User: The target is the Co-chaperone DjlA N-terminal domain-containing protein from Xanthomonadales.

Target sequence: MGDEGFGGALRDLRSAMGGLFSGGTLDETQRVTVEVTFGLIGWLAKADSIVTSHEAEFANRLVEELNLPAKGKAIAQAAFLRGQHGKLDVADEVTRFLAQHPKGSPEISRLYDTLLRLVAADGRVFNRERVALETLTDAFGLPRSVIDARLTAIRGEAAG

Starting minibinder: SREEKLREALELHPIVSPWVKGLIREIIREYEERGGSEESVKEAMREVRELLEVFEEILEEILA

A model of the two together, with the target as the first chain:
């Protein structure tokens, strides 16, 4: 399957997260952001029964792009595993993330869009992935109609 | 036993083991760049221990 969309998704997430992750040690906001971001990526990898290593590969590249210190990388990788093994509560994780970011900040919408792009990367959304997207969308407090609108926009960009 | 499974995962898991080994090498490389003093070695060992604790904690949660 093609993965042309991953380069775009990686750049978007790096841009959204880079301003928060520049610097040496992780503060509480950075730690929560890392934990939630990578946990949700891993959780989506569990829902994507077709391409699990695909999400792990994306997560590894994101870790390197964020230039995290070794302990921060360990935190990110552990969070990915927790999500991949279904050991997190999506609503609780998104709530933790929203508590660390001002309402309306671009980091919130960029995280949501990046997660949708990751699911849409193989061009098909199976029922399990659809349910995962609905769960995620509910957690962000967005109407579920946003899912199809955003997927259509994402696919239009890739096709163009 | 669970302890044996945890140790095996850290050493042999196809995804976790390369991650752990890579991060340990990164820590050691930084210590060597600082001259390899006894103090820098102790700091590096503390960082490796903390890193292993992160992975051990998540592996215990996953195996439960």
């Amino acid at each position: 399957m093609g993965d042309e969309g991953f380069g775009g998704a990686l750049r978007d997430l790096r841009s959204a997260m880079g301003g928060l992750f520049s610097g040496g040690t992780l503060d509480e906001t950075q730690r929560v952001t890392v934990e939630v971001t990578f946990g949700l990526i891993g959780w989506l990898a569990k829902a994507d029964s077709i391409v699990t290593s695909h999400e792990a590969e994306f997560a590894n590249r994101l870790v390197e792009e964020l230039n995290l210190p070794a302990k921060g990388k360990a935190i990110a990788q552990a969070a990915f595993l927790r999500g991949q093994h279904g050991k997190l509560d999506v609503a609780d994780e998104v709530t933790r993330f929203l508590a660390q970011h001002p309402k309306g900040s671009p980091e919130i919408s960029r995280l949501y869009d990046t997660l949708l792009r990751l699911v849409a990367a193989d061009g098909r959304v199976f029922n399990r992935e659809r349910v995962a997207l609905e769960t995620l969308t509910d957690a962000f407090g967005l109407p579920r109609s946003v899912i199809d609108a955003r997927l259509t926009a994402i696919r239009g960009e890739a096709a163009g | 036993s669970r302890e044996e499974k945890l140790r095996e995962a850290l050493e042999l898991h196809p995804i976790v083991s390369p991650w752990v080994k890579g991060l340990i090498r990164e820590i050691i490389r930084e210590y060597e760049e600082r001259g390899g003093s006894e103090e820098s070695v102790k700091e590096a060992m503390r960082e490796v221990r903390e890193l292993l604790e992160v992975f051990e904690e998540i592996l215990e949660e996953i195996l439960a």

The structures and outcomes discussed here are all computed predictions, not measurements.

The first step is L51V, in the binder's second helix, where leucine rests against target A74. Where does the variant stand relative to the starting design?

Expert: Far ahead in predicted binding, so it becomes the running best. V51 touches both target A70 and A74, although binder L23 loses target A70 and binder E50 loses its salt bridge to target K71. The shorter side chain probably fits better against these small alanines.

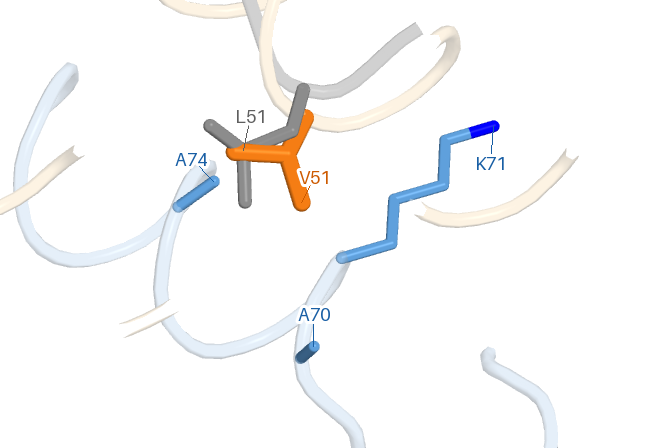
L51V beside target A70, K71 and A74, with the old side chain gray, the new one orange and target residues blue. In every panel, a dashed line is a polar contact in that particular model; the text follows the consensus of the predictions, so the two can differ.

User: Binder E61 forms a salt bridge with target R82, and binder I62 touches target H85. Is E61Q+I62T a stronger or weaker binder than the running best?

Expert: Much weaker, by prediction, and no reliable bound arrangement emerges. Losing either the negative charge or the nonpolar bulk at this end of the second helix could be responsible.

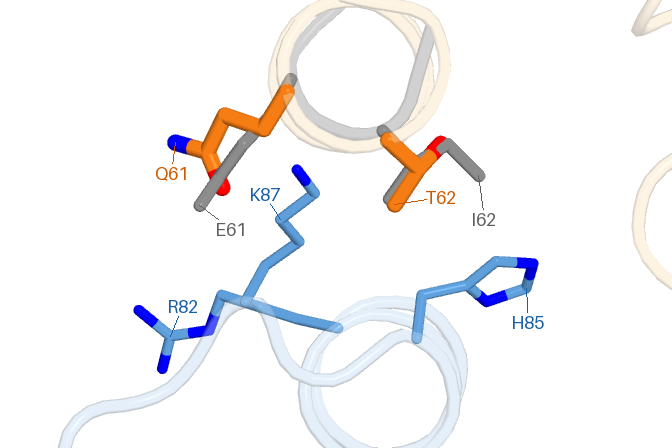
E61Q+I62T with target R82, H85 and K87.

User: Binder V51 meets target A70 and A74, while binder F55 meets target A74 and Q77. Is it correct that V51S+F55L outperforms the running best?

Expert: No, it is predicted to underperform badly, and its placement is uncertain. Both substitutions trim nonpolar surface facing target A74, which may matter, but their effects cannot be separated.

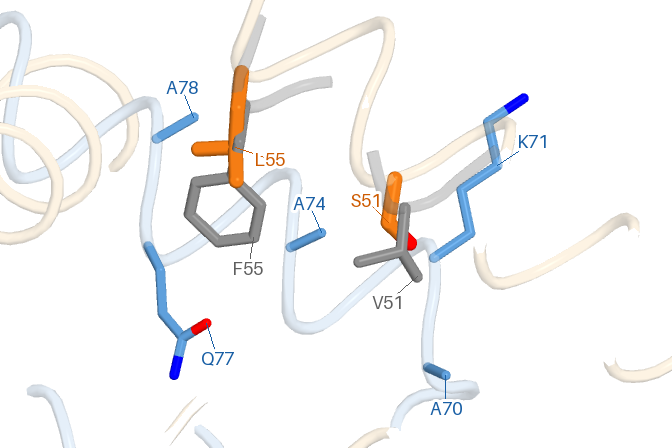
V51S+F55L laid onto the earlier design's pose, with target A70, K71, A74, Q77 and A78.

User: Binder I58 lies against target A78 and R82, and binder E61 pairs with that arginine. Does I58W+E61T weaken binding?

Expert: Yes, predicted binding falls sharply, with no dependable model of the complex. Tryptophan may be too bulky here, and threonine cannot supply the charge for a salt bridge.

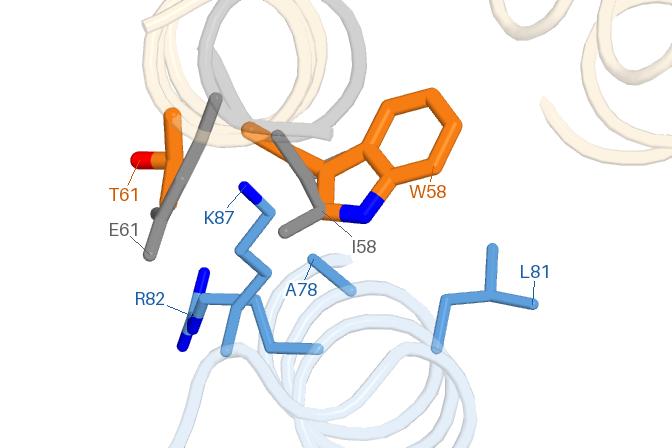
I58W+E61T with target A78, L81, R82 and K87.

User: E26, in the binder's first helix, makes a salt bridge with target K73, and binder V51 covers target A70 and A74. Is complex formation favoured or disfavoured by E26D+V51S?

Expert: Strongly disfavoured in the prediction, which leaves the contacts unresolved. Aspartate keeps the charge but has less reach. Polar serine is also a suspect, since it appears in an earlier losing pair.

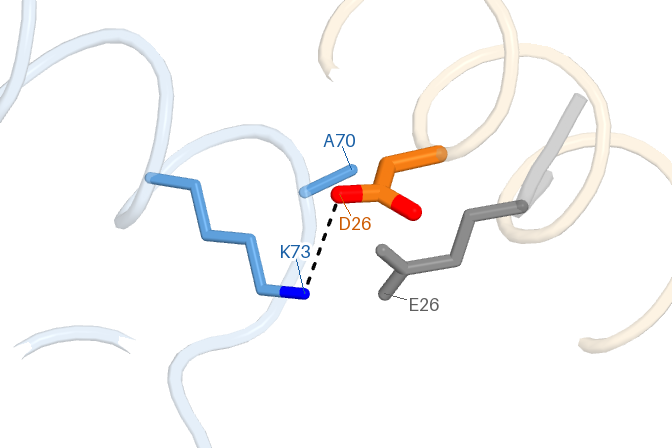
E26D with target A70 and K73.

User: I58A shortens the binder side chain that contacts target A78 and R82. Where does this variant stand against the running best?

Expert: About level in predicted binding, so the running best still carries only L51V. Binder A58 touches the same target residues, and binder V16 gains contact with target L81. Isoleucine's full bulk appears dispensable here.

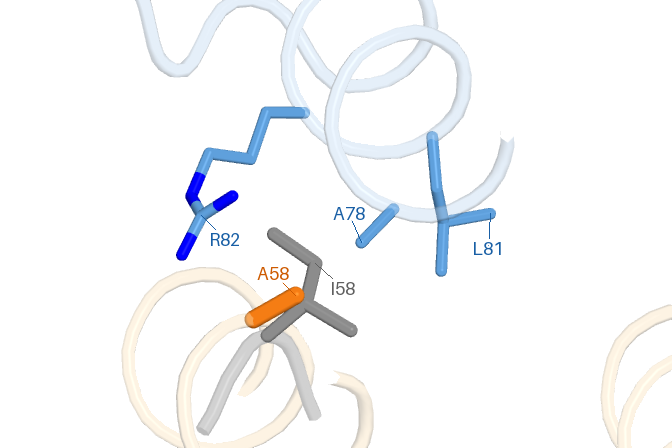
I58A with target A78, L81 and R82.

User: W19, in the binder's first helix, lies against target Q77 and L81. Is W19F stronger or weaker than the running best?

Expert: Far weaker, as modelled. F19 keeps target Q77 and picks up K73, but loses L81. The smaller ring probably cannot span the surface that tryptophan covers, so being aromatic seems insufficient.

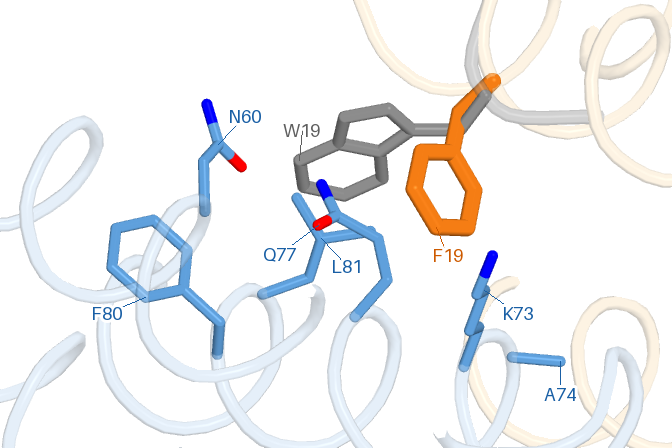
W19F with target N60, K73, A74, Q77, F80 and L81.

User: Nearby, binder V16 only grazes target L81. Is it correct to say that V16T outperforms the running best?

Expert: No, it is expected to bind much less well. T16 does contact target L81, but binder W19 trades L81 for target F80, and binder V54 loses target I75. Threonine resembles valine in shape, so its hydroxyl may be what unsettles the surrounding packing.

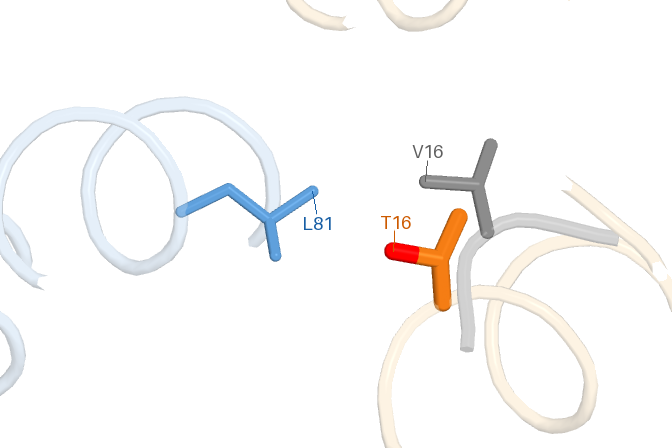
V16T with target L81.

User: In the binder's second helix, V54 touches target A74 and I75, and I58 touches target A78 and R82. Does V54L+I58S weaken binding?

Expert: Yes, greatly, according to the prediction. L54 keeps the same partners, while S58 hydrogen-bonds to target R82 but leaves A78. Elsewhere, binder V16 and F55 gain target L81 and A78 respectively, and binder E50 exchanges packing against target K71 for a salt bridge. Binder W19 loses target L81, and binder V51 loses target A70. The new polar bonds may not repay the disturbed packing, though neither substitution can be blamed alone.

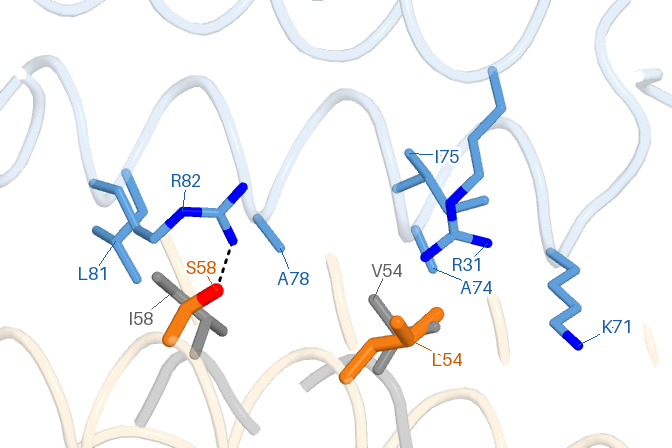
V54L+I58S with target R31, K71, A74, I75, A78, L81 and R82.

User: Binder I62 sits against target H85. Is complex formation favoured or disfavoured by I62S?

Expert: Heavily disfavoured in the modelling, with no trustworthy placement of the binder. This single substitution suggests that the histidine needs a sizeable nonpolar partner, which also fits the result for E61Q+I62T.

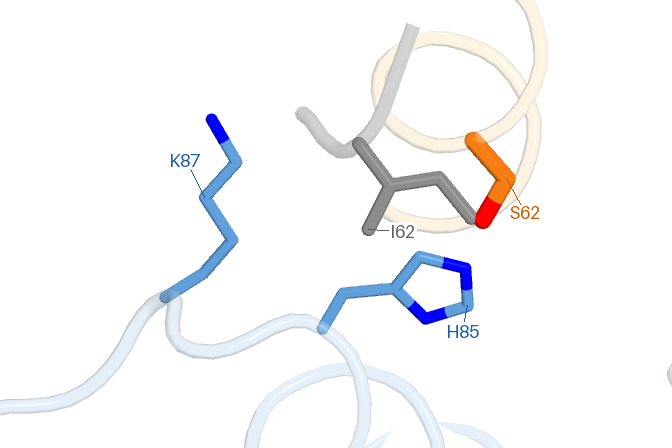
I62S laid onto the earlier design's pose, with target H85 and K87.

User: In the binder's first helix, L23 contacts target K73 and A74, and E26 pairs with that lysine. Where does L23M+E26R stand relative to the running best?

Expert: Far behind in predicted binding, and its contacts are uncertain. Arginine puts a positive charge opposite target K73, so repulsion is plausible, but the more flexible methionine may contribute.

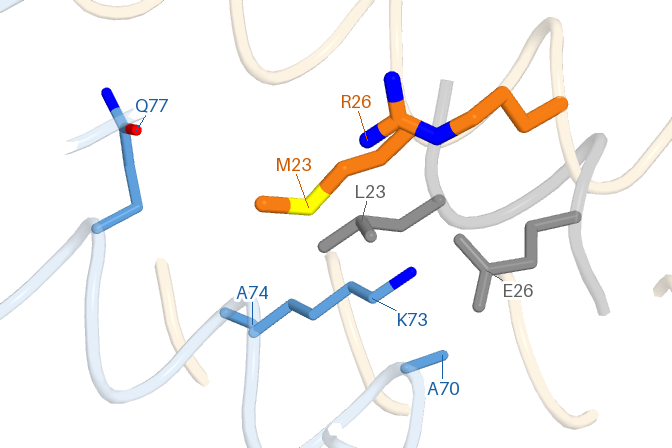
L23M+E26R with target A70, K73, A74 and Q77.

User: I58K replaces the binder isoleucine facing target A78 and R82. Is the variant stronger or weaker?

Expert: It is computed to be much weaker, without a well-defined binding mode. Since alanine is tolerated here, the likely trouble is a long, positively charged side chain next to target R82.

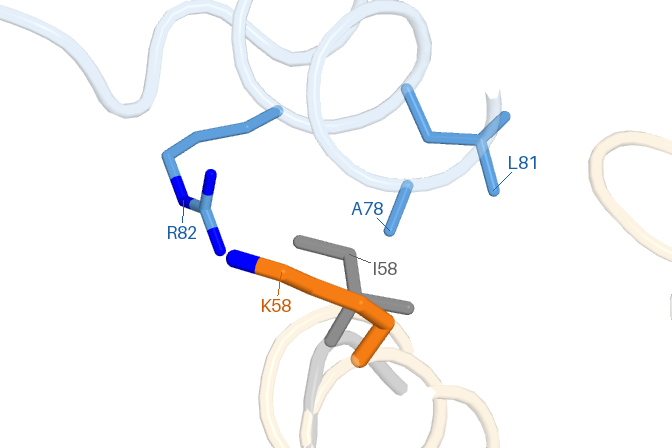
I58K laid onto the earlier design's pose, with target A78, L81 and R82.

User: Binder V54 rests on target A74 and I75, and binder I58 on target A78 and R82. Is it fair to say that V54F+I58Y outperforms the running best?

Expert: No, its predicted binding is far poorer, and the chains find no convincing fit. Aromatic rings on successive turns may crowd the target helix, though either substitution could account for the loss.

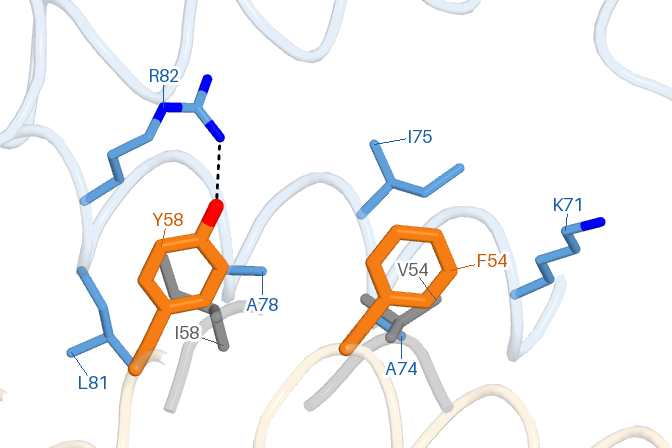
V54F+I58Y with target K71, A74, I75, A78, L81 and R82.

User: Binder E50 leans on target K71, and binder V51 on target A70 and A74. Does E50D+V51S weaken binding?

Expert: Yes, the predicted loss is large, and the bound geometry is unclear. Every pair containing V51S fares poorly, which points toward serine suiting the alanine patch badly. Still, none isolates it, and the shorter aspartate could also hurt.

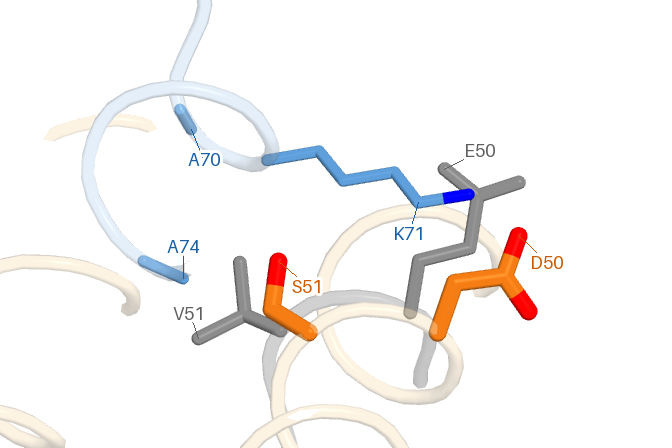
E50D+V51S laid onto the earlier design's pose, with target A70, K71 and A74.

User: Binder W19 spans target Q77 and L81. Does W19Q favour or disfavour complex formation?

Expert: It is predicted to disfavour it strongly. Q19 retains only target Q77, and binder F55 loses its own contact with that residue. As with phenylalanine, the replacement misses target L81, suggesting that tryptophan's broad ring system matters.

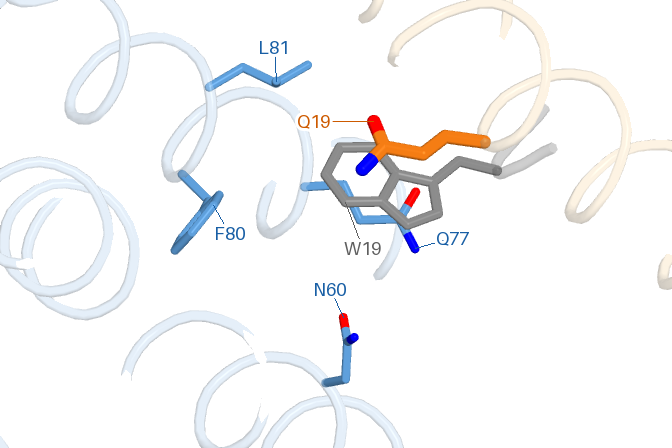
W19Q with target N60, Q77, F80 and L81.

User: L10, in the binder's first helix, has no consistent target contact, while binder V54 touches target A74 and I75. Where does L10R+V54I stand relative to the running best?

Expert: Ahead in predicted binding, and it becomes the running best. I54 keeps target A74 and I75 and adds K71, while R10 makes no lasting contact. Binder L23 takes over target A70 from binder V51, binder E50 recovers its salt bridge with target K71, and binder E61 reaches target K87. Isoleucine may fill a little more space while preserving valine's branching near the backbone, but an indirect contribution from L10R cannot be excluded.

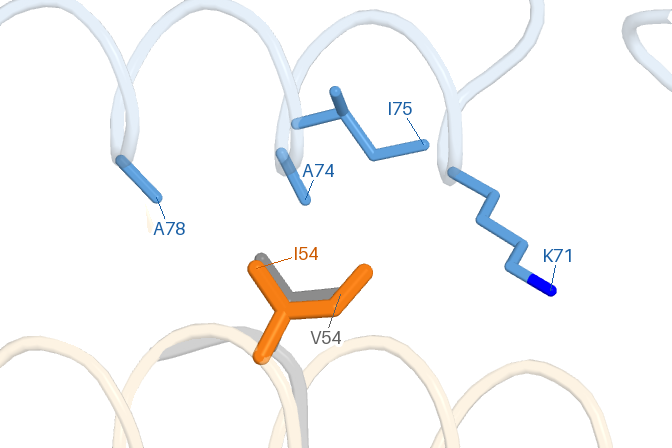
V54I with target K71, A74, I75 and A78.

User: Which design is best overall?

Expert: The one carrying L10R+L51V+V54I. It has a confidently modelled interface and is predicted to bind far better than the starting design.

Final sequence: SREEKLREARELHPIVSPWVKGLIREIIREYEERGGSEESVKEAMREVREVLEIFEEILEEILA

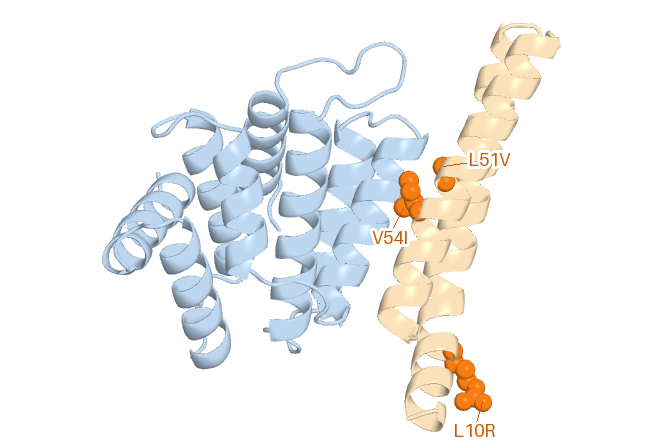
The whole final complex, with the target pale blue, the binder pale orange and side chains that differ from the start as orange spheres.

User: What does this target want from a binder?

Expert: The predictions favour two helices that lay nonpolar side chains along the target helix from A70 to H85, with acidic residues meeting its positive charges.

On the binder's first helix, they favour tryptophan at 19, across target Q77 and L81, over phenylalanine or glutamine, and valine over threonine at 16. In the final model, binder L23 covers target A70, K73 and A74. Binder I27 also meets target A70, and binder L12 meets target L81 and H85, though no step tests those two positions.

On the second helix, modest nonpolar side chains suit the surface around target A74. Valine at binder position 51 gives the clearest predicted gain, and isoleucine at 54 belongs to an improving pair. Binder F55 covers target A74 and Q77. Binder position 58 accepts isoleucine or alanine, while 62 favours isoleucine over serine against target H85.

Binder E26, E50 and E61 form salt bridges with target K73, K71 and R82 respectively. They look worth keeping, although each is changed only alongside another substitution.

The predictions argue against lysine at binder position 58 and small polar residues in place of nonpolar contacts, even when a hydrogen bond appears. With less certainty, because the evidence comes from pairs, they also discourage large aromatics at 54 and 58 and a positive charge at 26.